The target was an aldehyde-activating protein from Paracoccaceae: MAASCLCGACRFTLPGPAGEITACHCHQCRSLSGHYSASFDVEEAAVEWLSRDGLAEYRTKGGGVRGFCNGCGSSLWFRAADGGFSVEAGAVDGPTGGRLAGHIFVAEKGRYYAIDDGLPQVPGWE

The starting antibody Fv, numbered sequentially along each chain, was: VH: EVTLKESGPALVKPTQTLTLTCTFSGFSFNSHRAFIGWIRQPPGKALEWLANIYSSDKKHYNPSLKNRLTISKDTSKNQVVLTMTNMDPVDTATYYCARFKLFSDRVWGQGTMVTVSS VL: DIQMTQSPSSLSASVGDRVTITCLASEDITNVLAWYQQKPGKAPKLLIYAAKNLESGVPSRFSGSGSGTDYTLTISSLQPEDFATYYCQQNYTGLLTFGGGTKVEIK

Predicted starting complex, target first:
Amino acid sequence: MAASCLCGACRFTLPGPAGEITACHCHQCRSLSGHYSASFDVEEAAVEWLSRDGLAEYRTKGGGVRGFCNGCGSSLWFRAADGGFSVEAGAVDGPTGGRLAGHIFVAEKGRYYAIDDGLPQVPGWE
Amino acid sequence: EVTLKESGPALVKPTQTLTLTCTFSGFSFNSHRAFIGWIRQPPGKALEWLANIYSSDKKHYNPSLKNRLTISKDTSKNQVVLTMTNMDPVDTATYYCARFKLFSDRVWGQGTMVTVSS
Amino acid sequence: DIQMTQSPSSLSASVGDRVTITCLASEDITNVLAWYQQKPGKAPKLLIYAAKNLESGVPSRFSGSGSGTDYTLTISSLQPEDFATYYCQQNYTGLLTFGGGTKVEIK
């Protein structure tokens, strides 16, 4: 699958189809994405970069790293402190081959919206 | 192919400590969407959850057994270990480990029978 | 603690029958529920995840329904291989709870 930021400065490929896509409603994900983060697990070693020209990193207080484009602001990926890696479903240029499976950190959900899709919801994740 | 296998003693005397090892293969234990848990089943009775561990090392325990249980992991050996103290004949059961994803996939080991008797 | 009340505890049925099994959760678990089949001497086998989704390789005669606190497993036309014990399981808070089981026996 091909993935990129809005302006095209960040471009990469990853294996497909996407597995389980999960919506995270935690404060960090809402702040970084402008709503919630919808992402799926990827083996980082299987990611092939075509261009990193706008790629910037933000190190979170919990030790994770968020990848985004510093030119257009697109959120691209997250690396957890223990090495887990995930890609934003919205960064994939075509079909992901996956579906949204459920919602995590719903206890931190913004009050400005409802979750009405009938999918499973958990208050945290761990 | 994802597999899990339980190992440990088949017979334990009352008051002894049980140590069970879950050895897994076919996946990396680094997903924030998965955990490994221990479940037991006394002969002819229902399944009872014991403990979970996540790749982050976060842990959950069955509240009724919390003081007797310790779960840990060794990711370099692809192992999760359960320790249960002060074993009693009522703890005789088949013990399973399983990998859970939050909303989907469950993969179970075949189980190991542990008998607690004098 | 979220408790799962599963009913009936046992039932007798014939091949071709429609069978329904229910689980009631003590609080809203928002479809974070799985159904398992277990045969004697075997580990549980996942049938349904997220209340409604059929696991790969599971026959289409199995279906899950419900929401909130009330969940149902349906076998539309019972087959000889379906005589087993069935369990529901929730993991809404990370503390797992199983229903008490339903033994489905041949009549």
């Amino acid at each position: 699958m091909a993935a990129s930021c809005l302006c095209g400065a960040c471009r990469f490929t990853l294996p497909g189809p996407a597995g389980e896509i999960t919506a995270c409603h935690c404060h960090q994900c809402r702040s970084l994405s402008g709503h919630y983060s919808a992402s799926f697990d990827v083996e980082e070693a299987a990611v092939e970069w075509l261009s990193r020209d706008g790629l910037a990193e933000y190190r979170t207080k919990g030790g994770g790293v968020r990848g985004f484009c510093n030119g257009c602001g697109s959120s691209l990926w997250f690396r957890a402190a223990d090495g887990g890696f995930s890609v934003e479903a919205g960064a994939v240029d075509g079909p992901t081959g996956g579906r949204l499976a459920g919602h995590i950190f719903v206890a931190e959900k913004g009050r400005y919206y409802a979750i009405d899709d009938g999918l499973p919801q958990v208050p945290g994740w761990e | 192919e994802v597999t899990l296998k339980e190992s440990g003693p088949a017979l334990v005397k009352p008051t002894q400590t049980l140590t069970l090892t879950c050895t897994f293969s076919g996946f990396s234990f680094n997903s924030h969407r998965a955990f490994i848990g221990w479940i037991r089943q006394p002969p002819g009775k229902a399944l009872e959850w014991l403990a979970n561990i996540y790749s982050s090392d976060k842990k959950h325990y069955n509240p009724s057994l919390k003081n007797r249980l310790t779960i840990s992991k060794d990711t370099s050996k692809n192992q999760v270990v359960l320790t249960m103290t002060n074993m009693d004949p009522v703890d005789t059961a088949t013990y399973y480990c399983a990998r859970f994803k939050l909303f989907s996939d469950r993969v179970w080991g075949q189980g190991t029978m542990v008998t607690v008797s004098s | 603690d979220i408790q799962m009340t599963q009913s009936p505890s046992s039932l007798s049925a014939s091949v071709g029958d429609r069978v329904t099994i229910t689980c009631l959760a003590s609080e809203d678990i928002t479809n974070v529920l799985a159904w398992y089949q277990q045969k004697p001497g075997k580990a549980p086998k996942l049938l349904i995840y997220a209340a409604k989704n059929l696991e790969s390789g599971v026959p289409s005669r199995f279906s899950g329904s419900g929401s909130g606190t009330d969940y149902t497993l349906t076998i539309s036309s019972l087959q000889p291989e379906d005589f087993a014990t069935y369990y529901c399981q929730q993991n809404y808070t990370g503390l797992l709870t199983f229903g008490g089981g339903t033994k489905v026996e041949i009549k």

Nothing here was measured; all structures and outcomes came from a prediction model.

Heavy R33T+Y54K+S104K + light Y92F was predicted to be very harmful. Heavy R33 had hydrogen-bonded to target T22 and S39, lain against F40 and formed a salt bridge with D41. The short threonine managed only a hydrogen bond to D41, a loss that probably outweighed the new salt bridge from heavy K54 to target E126.

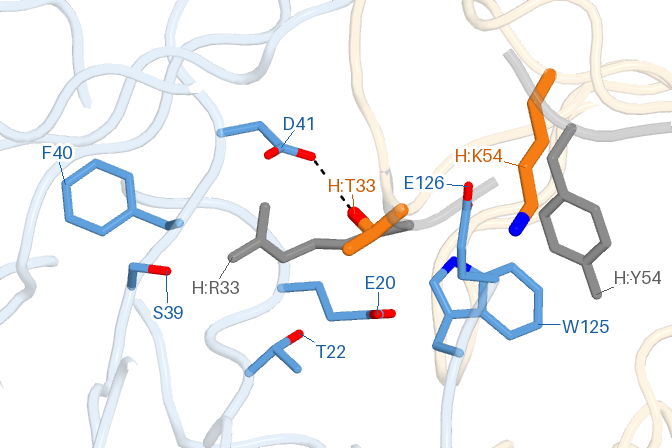
Heavy R33T+Y54K near target T22, D41 and E126, with old side chains gray, new ones orange and target residues blue. Here and below, any dashes link polar atoms that lie close in one sampled model; the text counts only contacts that most of the models share.

Heavy H32K+A34M+S55D + light V32H was computed to be harmful. Heavy S55 had hydrogen-bonded to target D82, whereas aspartate brought two negative charges together, a likely source of repulsion. Heavy position 32 also lost target A80, and light position 32 lost target V122.

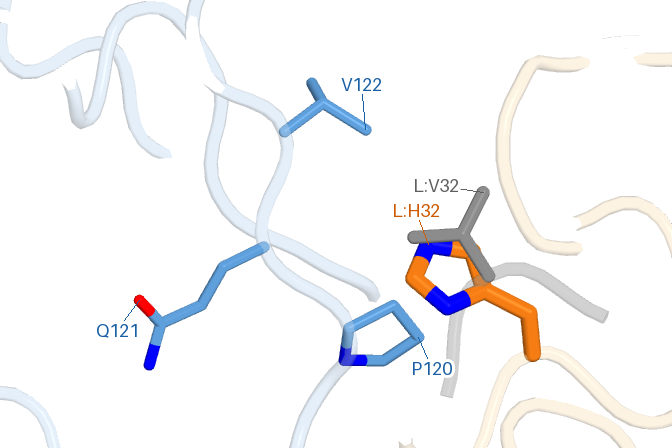
Light V32H beside target P120, Q121 and V122.

The model found heavy R33G+H60W+S104Y very harmful. Glycine, having no side chain, replaced none of the arginine's interactions. The two new aromatic rings rested against target E126 and E20 without the hydrogen bonds their predecessors had made.

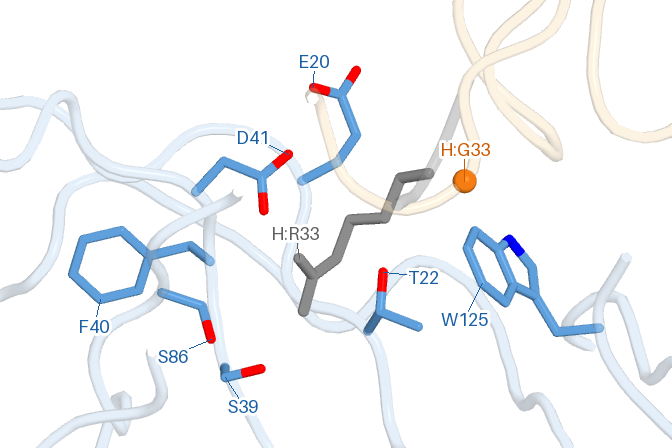
Heavy R33G with target T22, S39, F40 and D41.

Heavy R33I+A34Y+S56Y + light Y92W was also predicted to be very harmful. The variant could not be placed reliably on the target, so its contacts offered no explanation, although it again lacked heavy R33.

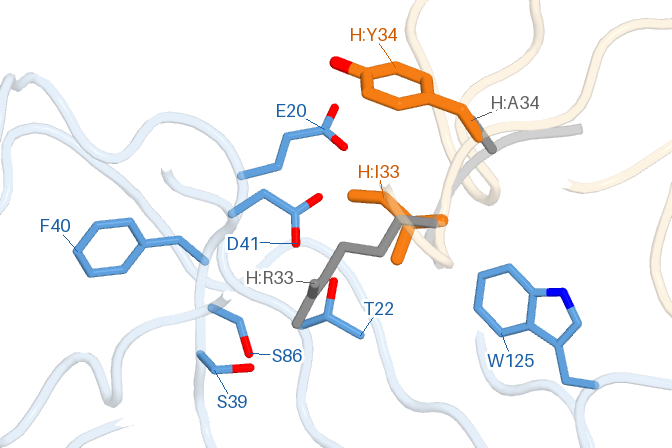
Heavy R33I+A34Y near target T22, S39, D41 and W125.

Heavy H32R + light T30F was predicted to be helpful and replaced the starting design as the baseline. Heavy R32 stayed against target A80 and W125 and added a backbone hydrogen bond to W125. Light F30 kept the backbone pairing with target Q121 but traded a side-chain hydrogen bond for ring packing against that residue. Either substitution could have supplied the gain.

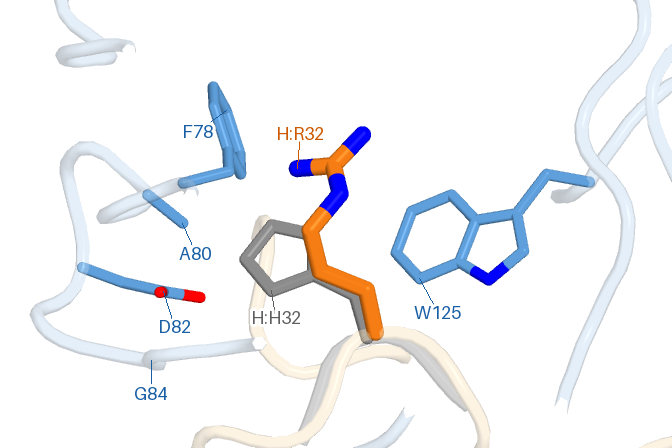
Heavy H32R among target A80, D82 and W125.

Against this baseline, heavy R32I+Y54R+S56N + light Y92G was modelled as very harmful. Glycine removed the light-chain ring that had covered target Q121, V122 and P123. Heavy I32 gave up the packing on target A80 and W125, and heavy N56 lost the hydrogen bond to target E126, so the damage was probably spread over several sites.

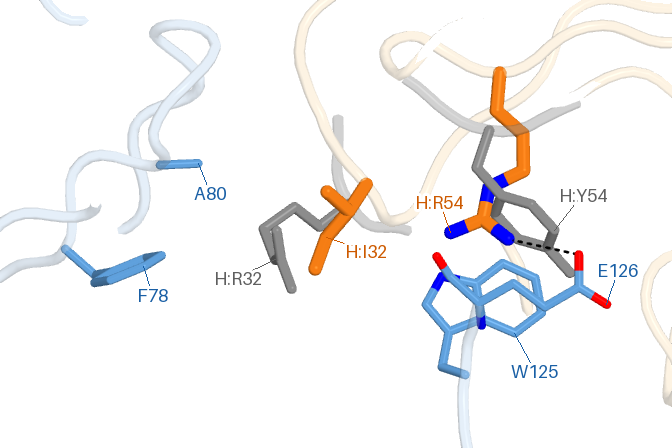
Heavy R32I+Y54R with target A80, W125 and E126.

Heavy S28K+Y54L+H60L + light F30T appeared harmless in the prediction, but brought no gain and was not kept. Heavy K28 formed a salt bridge with target E43, which serine had hardly reached, while heavy L60 let go of target E126. Heavy L54 preserved the tyrosine's packing, and light T30 returned to its original bonds with target Q121. Gains and losses may have cancelled.

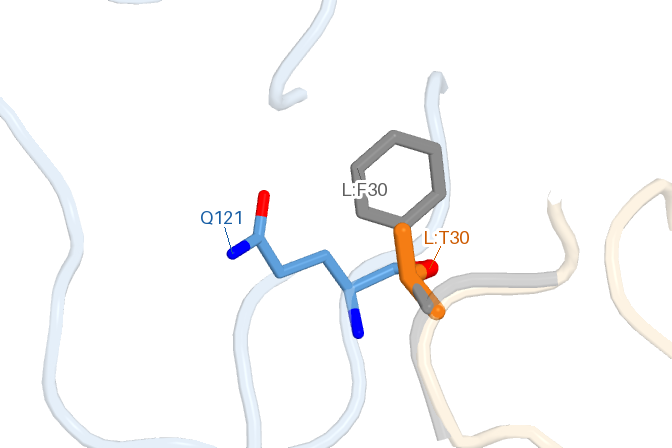
Light F30T beside target Q121.

Heavy R32K+Y54F was likewise predicted to be harmless, leaving the baseline unchanged. Phenylalanine lay against target W125 and E126 as tyrosine had, suggesting that the hydroxyl was dispensable. Lysine still touched W125 but lost the backbone bond to it and the contact with target A80.

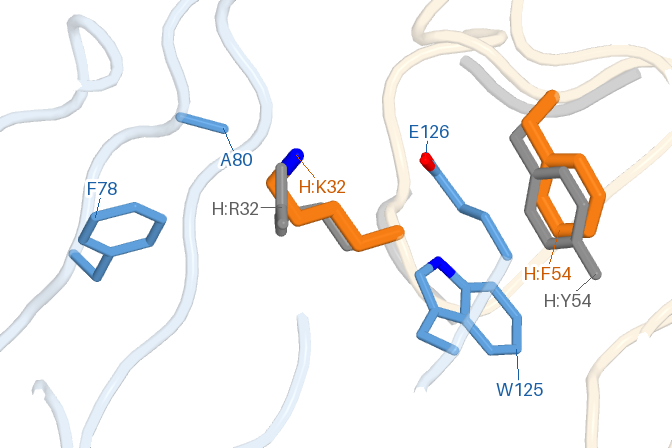
Heavy R32K+Y54F near target A80, W125 and E126.

For heavy S31D+S55D+S104K + light F30Y, the computed effect was harmful. The three serines had hydrogen-bonded to target D41, D82 and E20, respectively, and all those bonds disappeared. A hydroxyl can donate a hydrogen bond to a carboxylate, whereas heavy D31 confronted D41 with its own negative charge. Light Y30 behaved much like phenylalanine.

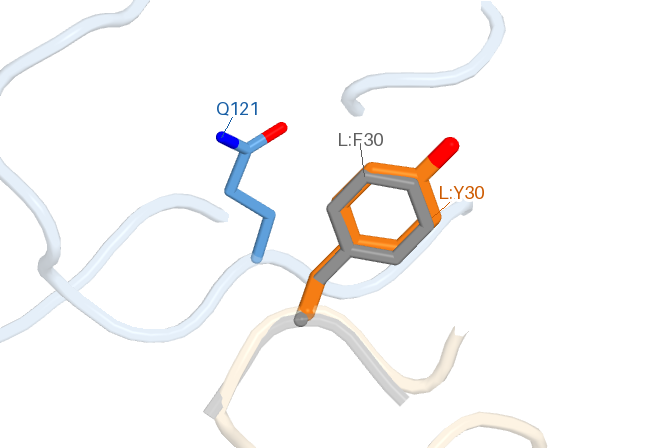
Light F30Y next to target Q121.

Heavy S104N + light I29Y+F30L+N91D was predicted to be very harmful. No dependable arrangement of the complex emerged, leaving the cause unclear. In the baseline, heavy S104 had bonded to target E20, and the light residues had sat by target Q121 and V122.

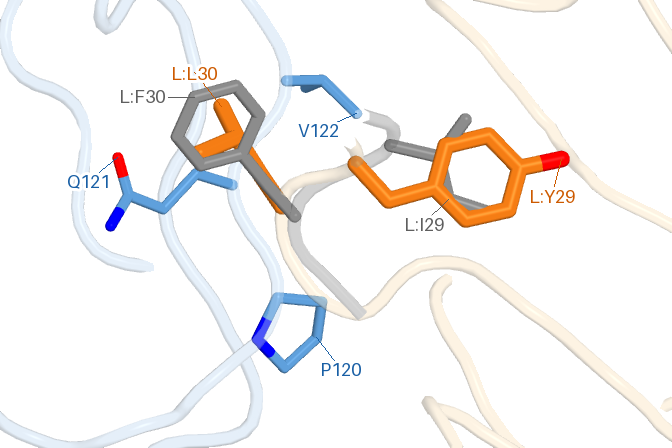
Light F30L+I29Y, laid onto the earlier design's pose, near target P120, Q121 and V122.

Heavy R32P+Y54R+R106E + light N31Y came out as harmful in the model. Proline kept the backbone bond to target W125 but lost the packing there and on A80. Heavy positions 54, 56 and 60 all lost interactions with target E126. Light Y31 spread over target G118, L119 and P120 at the cost of a hydrogen bond, evidently without making up the difference.

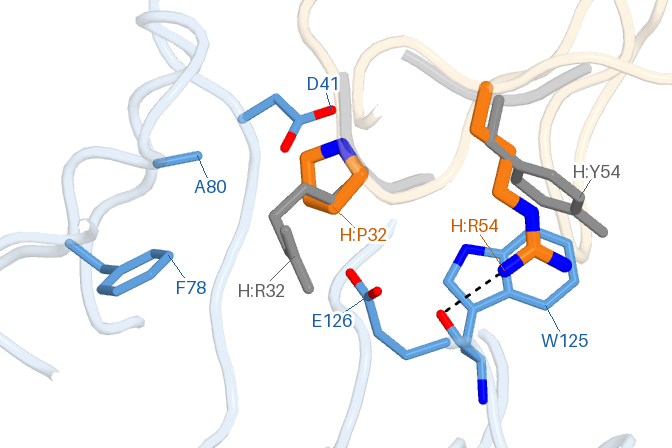
Heavy R32P+Y54R with target A80, W125 and E126.

Heavy S55K+F103S + light A50T+Y92D was computed to be very harmful, and its placement on the target was uncertain. Heavy F103 and light Y92 had covered a largely nonpolar surface including target I104, P120, V122 and P123. Small polar replacements plausibly suited it poorly.

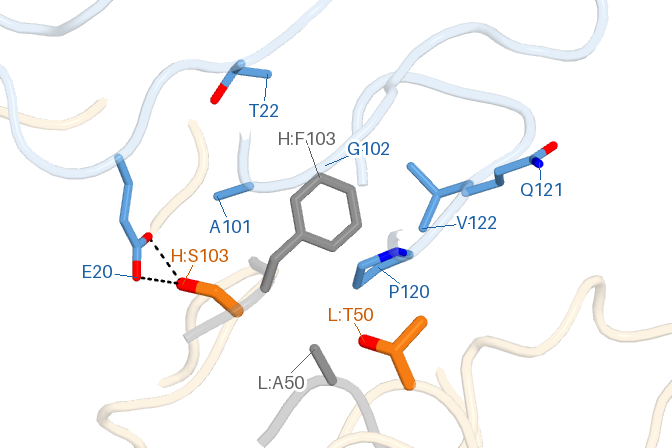
Heavy F103S + light A50T near target G102, P120 and V122.

Heavy S28K+R32K+Y54F + light Y49P was predicted to be helpful and became the baseline. Heavy K28 formed a salt bridge with target E43, heavy K32 formed another with target D82, and heavy F35 and L102 settled against target W125. Because heavy R32K+Y54F had been neutral alone, the gain probably depended on the other substitutions. The E43 pairing was the more visible candidate, since light framework position 49 made no lasting target contact before or after.

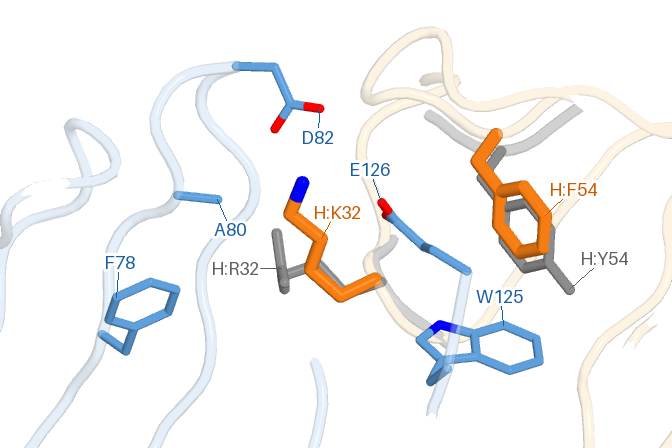
Heavy R32K+Y54F among target A80, D82, W125 and E126.

Heavy H60K+K101I+D105F was also modelled as helpful and was carried forward as the baseline. The contacts did not clearly explain why. Heavy K60 stayed against target E126 but lost a hydrogen bond, and neither of the other positions consistently touched the target. The effect may have been indirect, through the heavy CDR3 loop: its F100 gained target W125 and its L102 gained target T22, while its F103 drew away from target A101, H103 and I104.

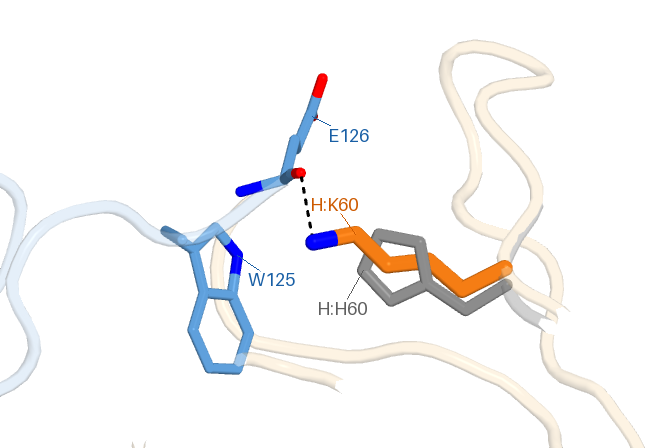
Heavy H60K beside target W125 and E126.

The prediction for heavy S31T+F54M+L102W was very harmful. Threonine lost the serine's hydrogen bond to target D41 despite having a hydroxyl of its own. Heavy W102 reached target I104, but heavy positions 35, 54 and 102 all came off target W125, and the salt bridge to target E43 broke. Uncovering the large W125 ring was probably costly.

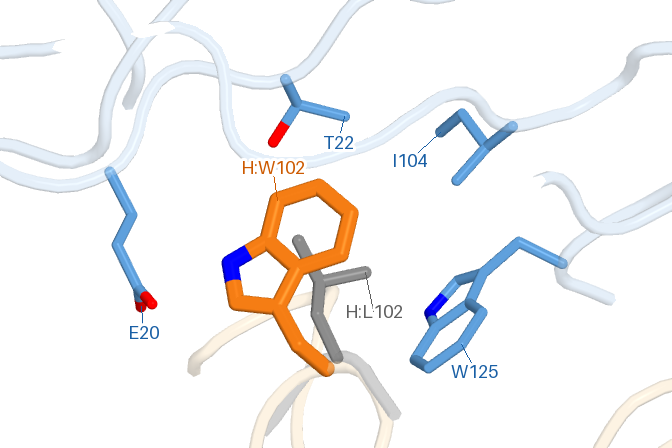
Heavy L102W with target T22, I104 and W125.

Heavy S55D+R106S + light Y92I was predicted to be very harmful as well. Aspartate again set a negative charge beside target D82, and serine removed the salt bridge that heavy R106 made with target E20 in this baseline. Light I92 touched only target V122, where the broader tyrosine had also spanned Q121 and P123.

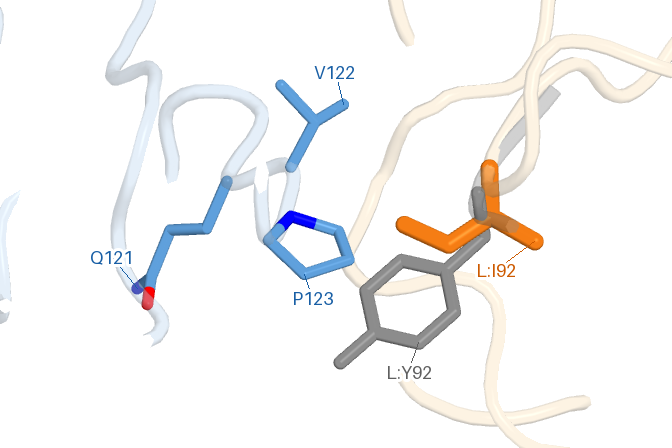
Light Y92I near target Q121, V122 and P123.

Heavy R33K+F54I was computed to be very harmful. Lysine kept the positive charge and bonded to target T22, S39 and D41, but lost the arginine's contacts with target E20. Isoleucine no longer reached target W125, nor did heavy F35, and heavy K32 moved close to the like-charged target R66. Preserving charge and hydrophobicity was apparently not enough, though neither substitution was tested alone.

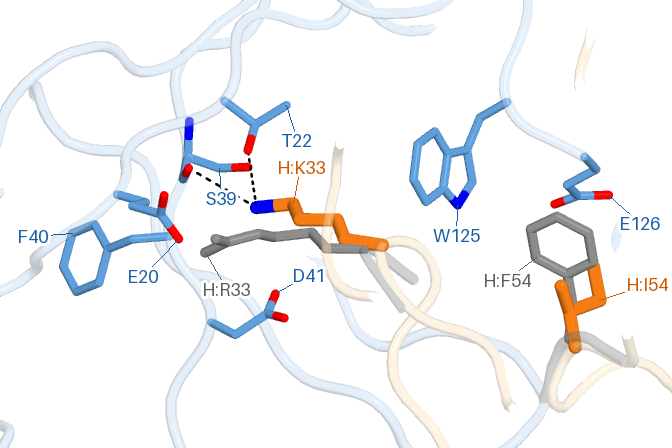
Heavy R33K+F54I with target E20, T22, D41 and W125.

The best design overall carried heavy S28K+H32K+Y54F+H60K+K101I+D105F + light T30F+Y49P. It was predicted to be far better than the start, with a confidently modelled interface: VH: EVTLKESGPALVKPTQTLTLTCTFSGFKFNSKRAFIGWIRQPPGKALEWLANIFSSDKKKYNPSLKNRLTISKDTSKNQVVLTMTNMDPVDTATYYCARFILFSFRVWGQGTMVTVSS VL: DIQMTQSPSSLSASVGDRVTITCLASEDIFNVLAWYQQKPGKAPKLLIPAAKNLESGVPSRFSGSGSGTDYTLTISSLQPEDFATYYCQQNYTGLLTFGGGTKVEIK

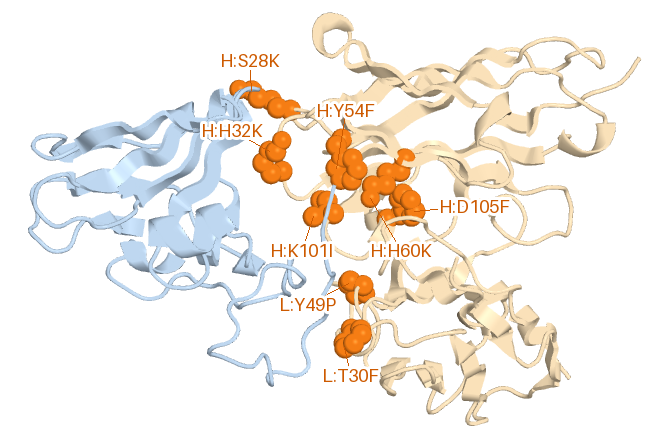
The whole final complex, with the target pale blue, the binder pale orange and side chains that differ from the start as orange spheres.

Overall, the predictions favored meeting the target's acidic residues with positive charges and small hydrogen-bond donors. Heavy K28 paired with target E43 and heavy R106 with target E20, while heavy S31, S55 and S56 bonded to target D41, D82 and E126. Heavy R33 reached across target E20, T22 and D41, and every variant that replaced it fared far worse, though always alongside other substitutions.

They also favored covering two largely nonpolar patches. Target W125 was surrounded by hydrophobic heavy F35, F54, F100 and L102, with a long basic side chain nearby at heavy position 32. The target stretch from P120 to P123 was met by the rings of heavy F103 and light F30 and Y92, together with the smaller light V32 and A50. The changes to avoid, judging from these combined substitutions, were acids at heavy 31 or 55, any replacement of heavy R33, smaller side chains at heavy 103 or light 92, and anything that stripped the packing from target W125.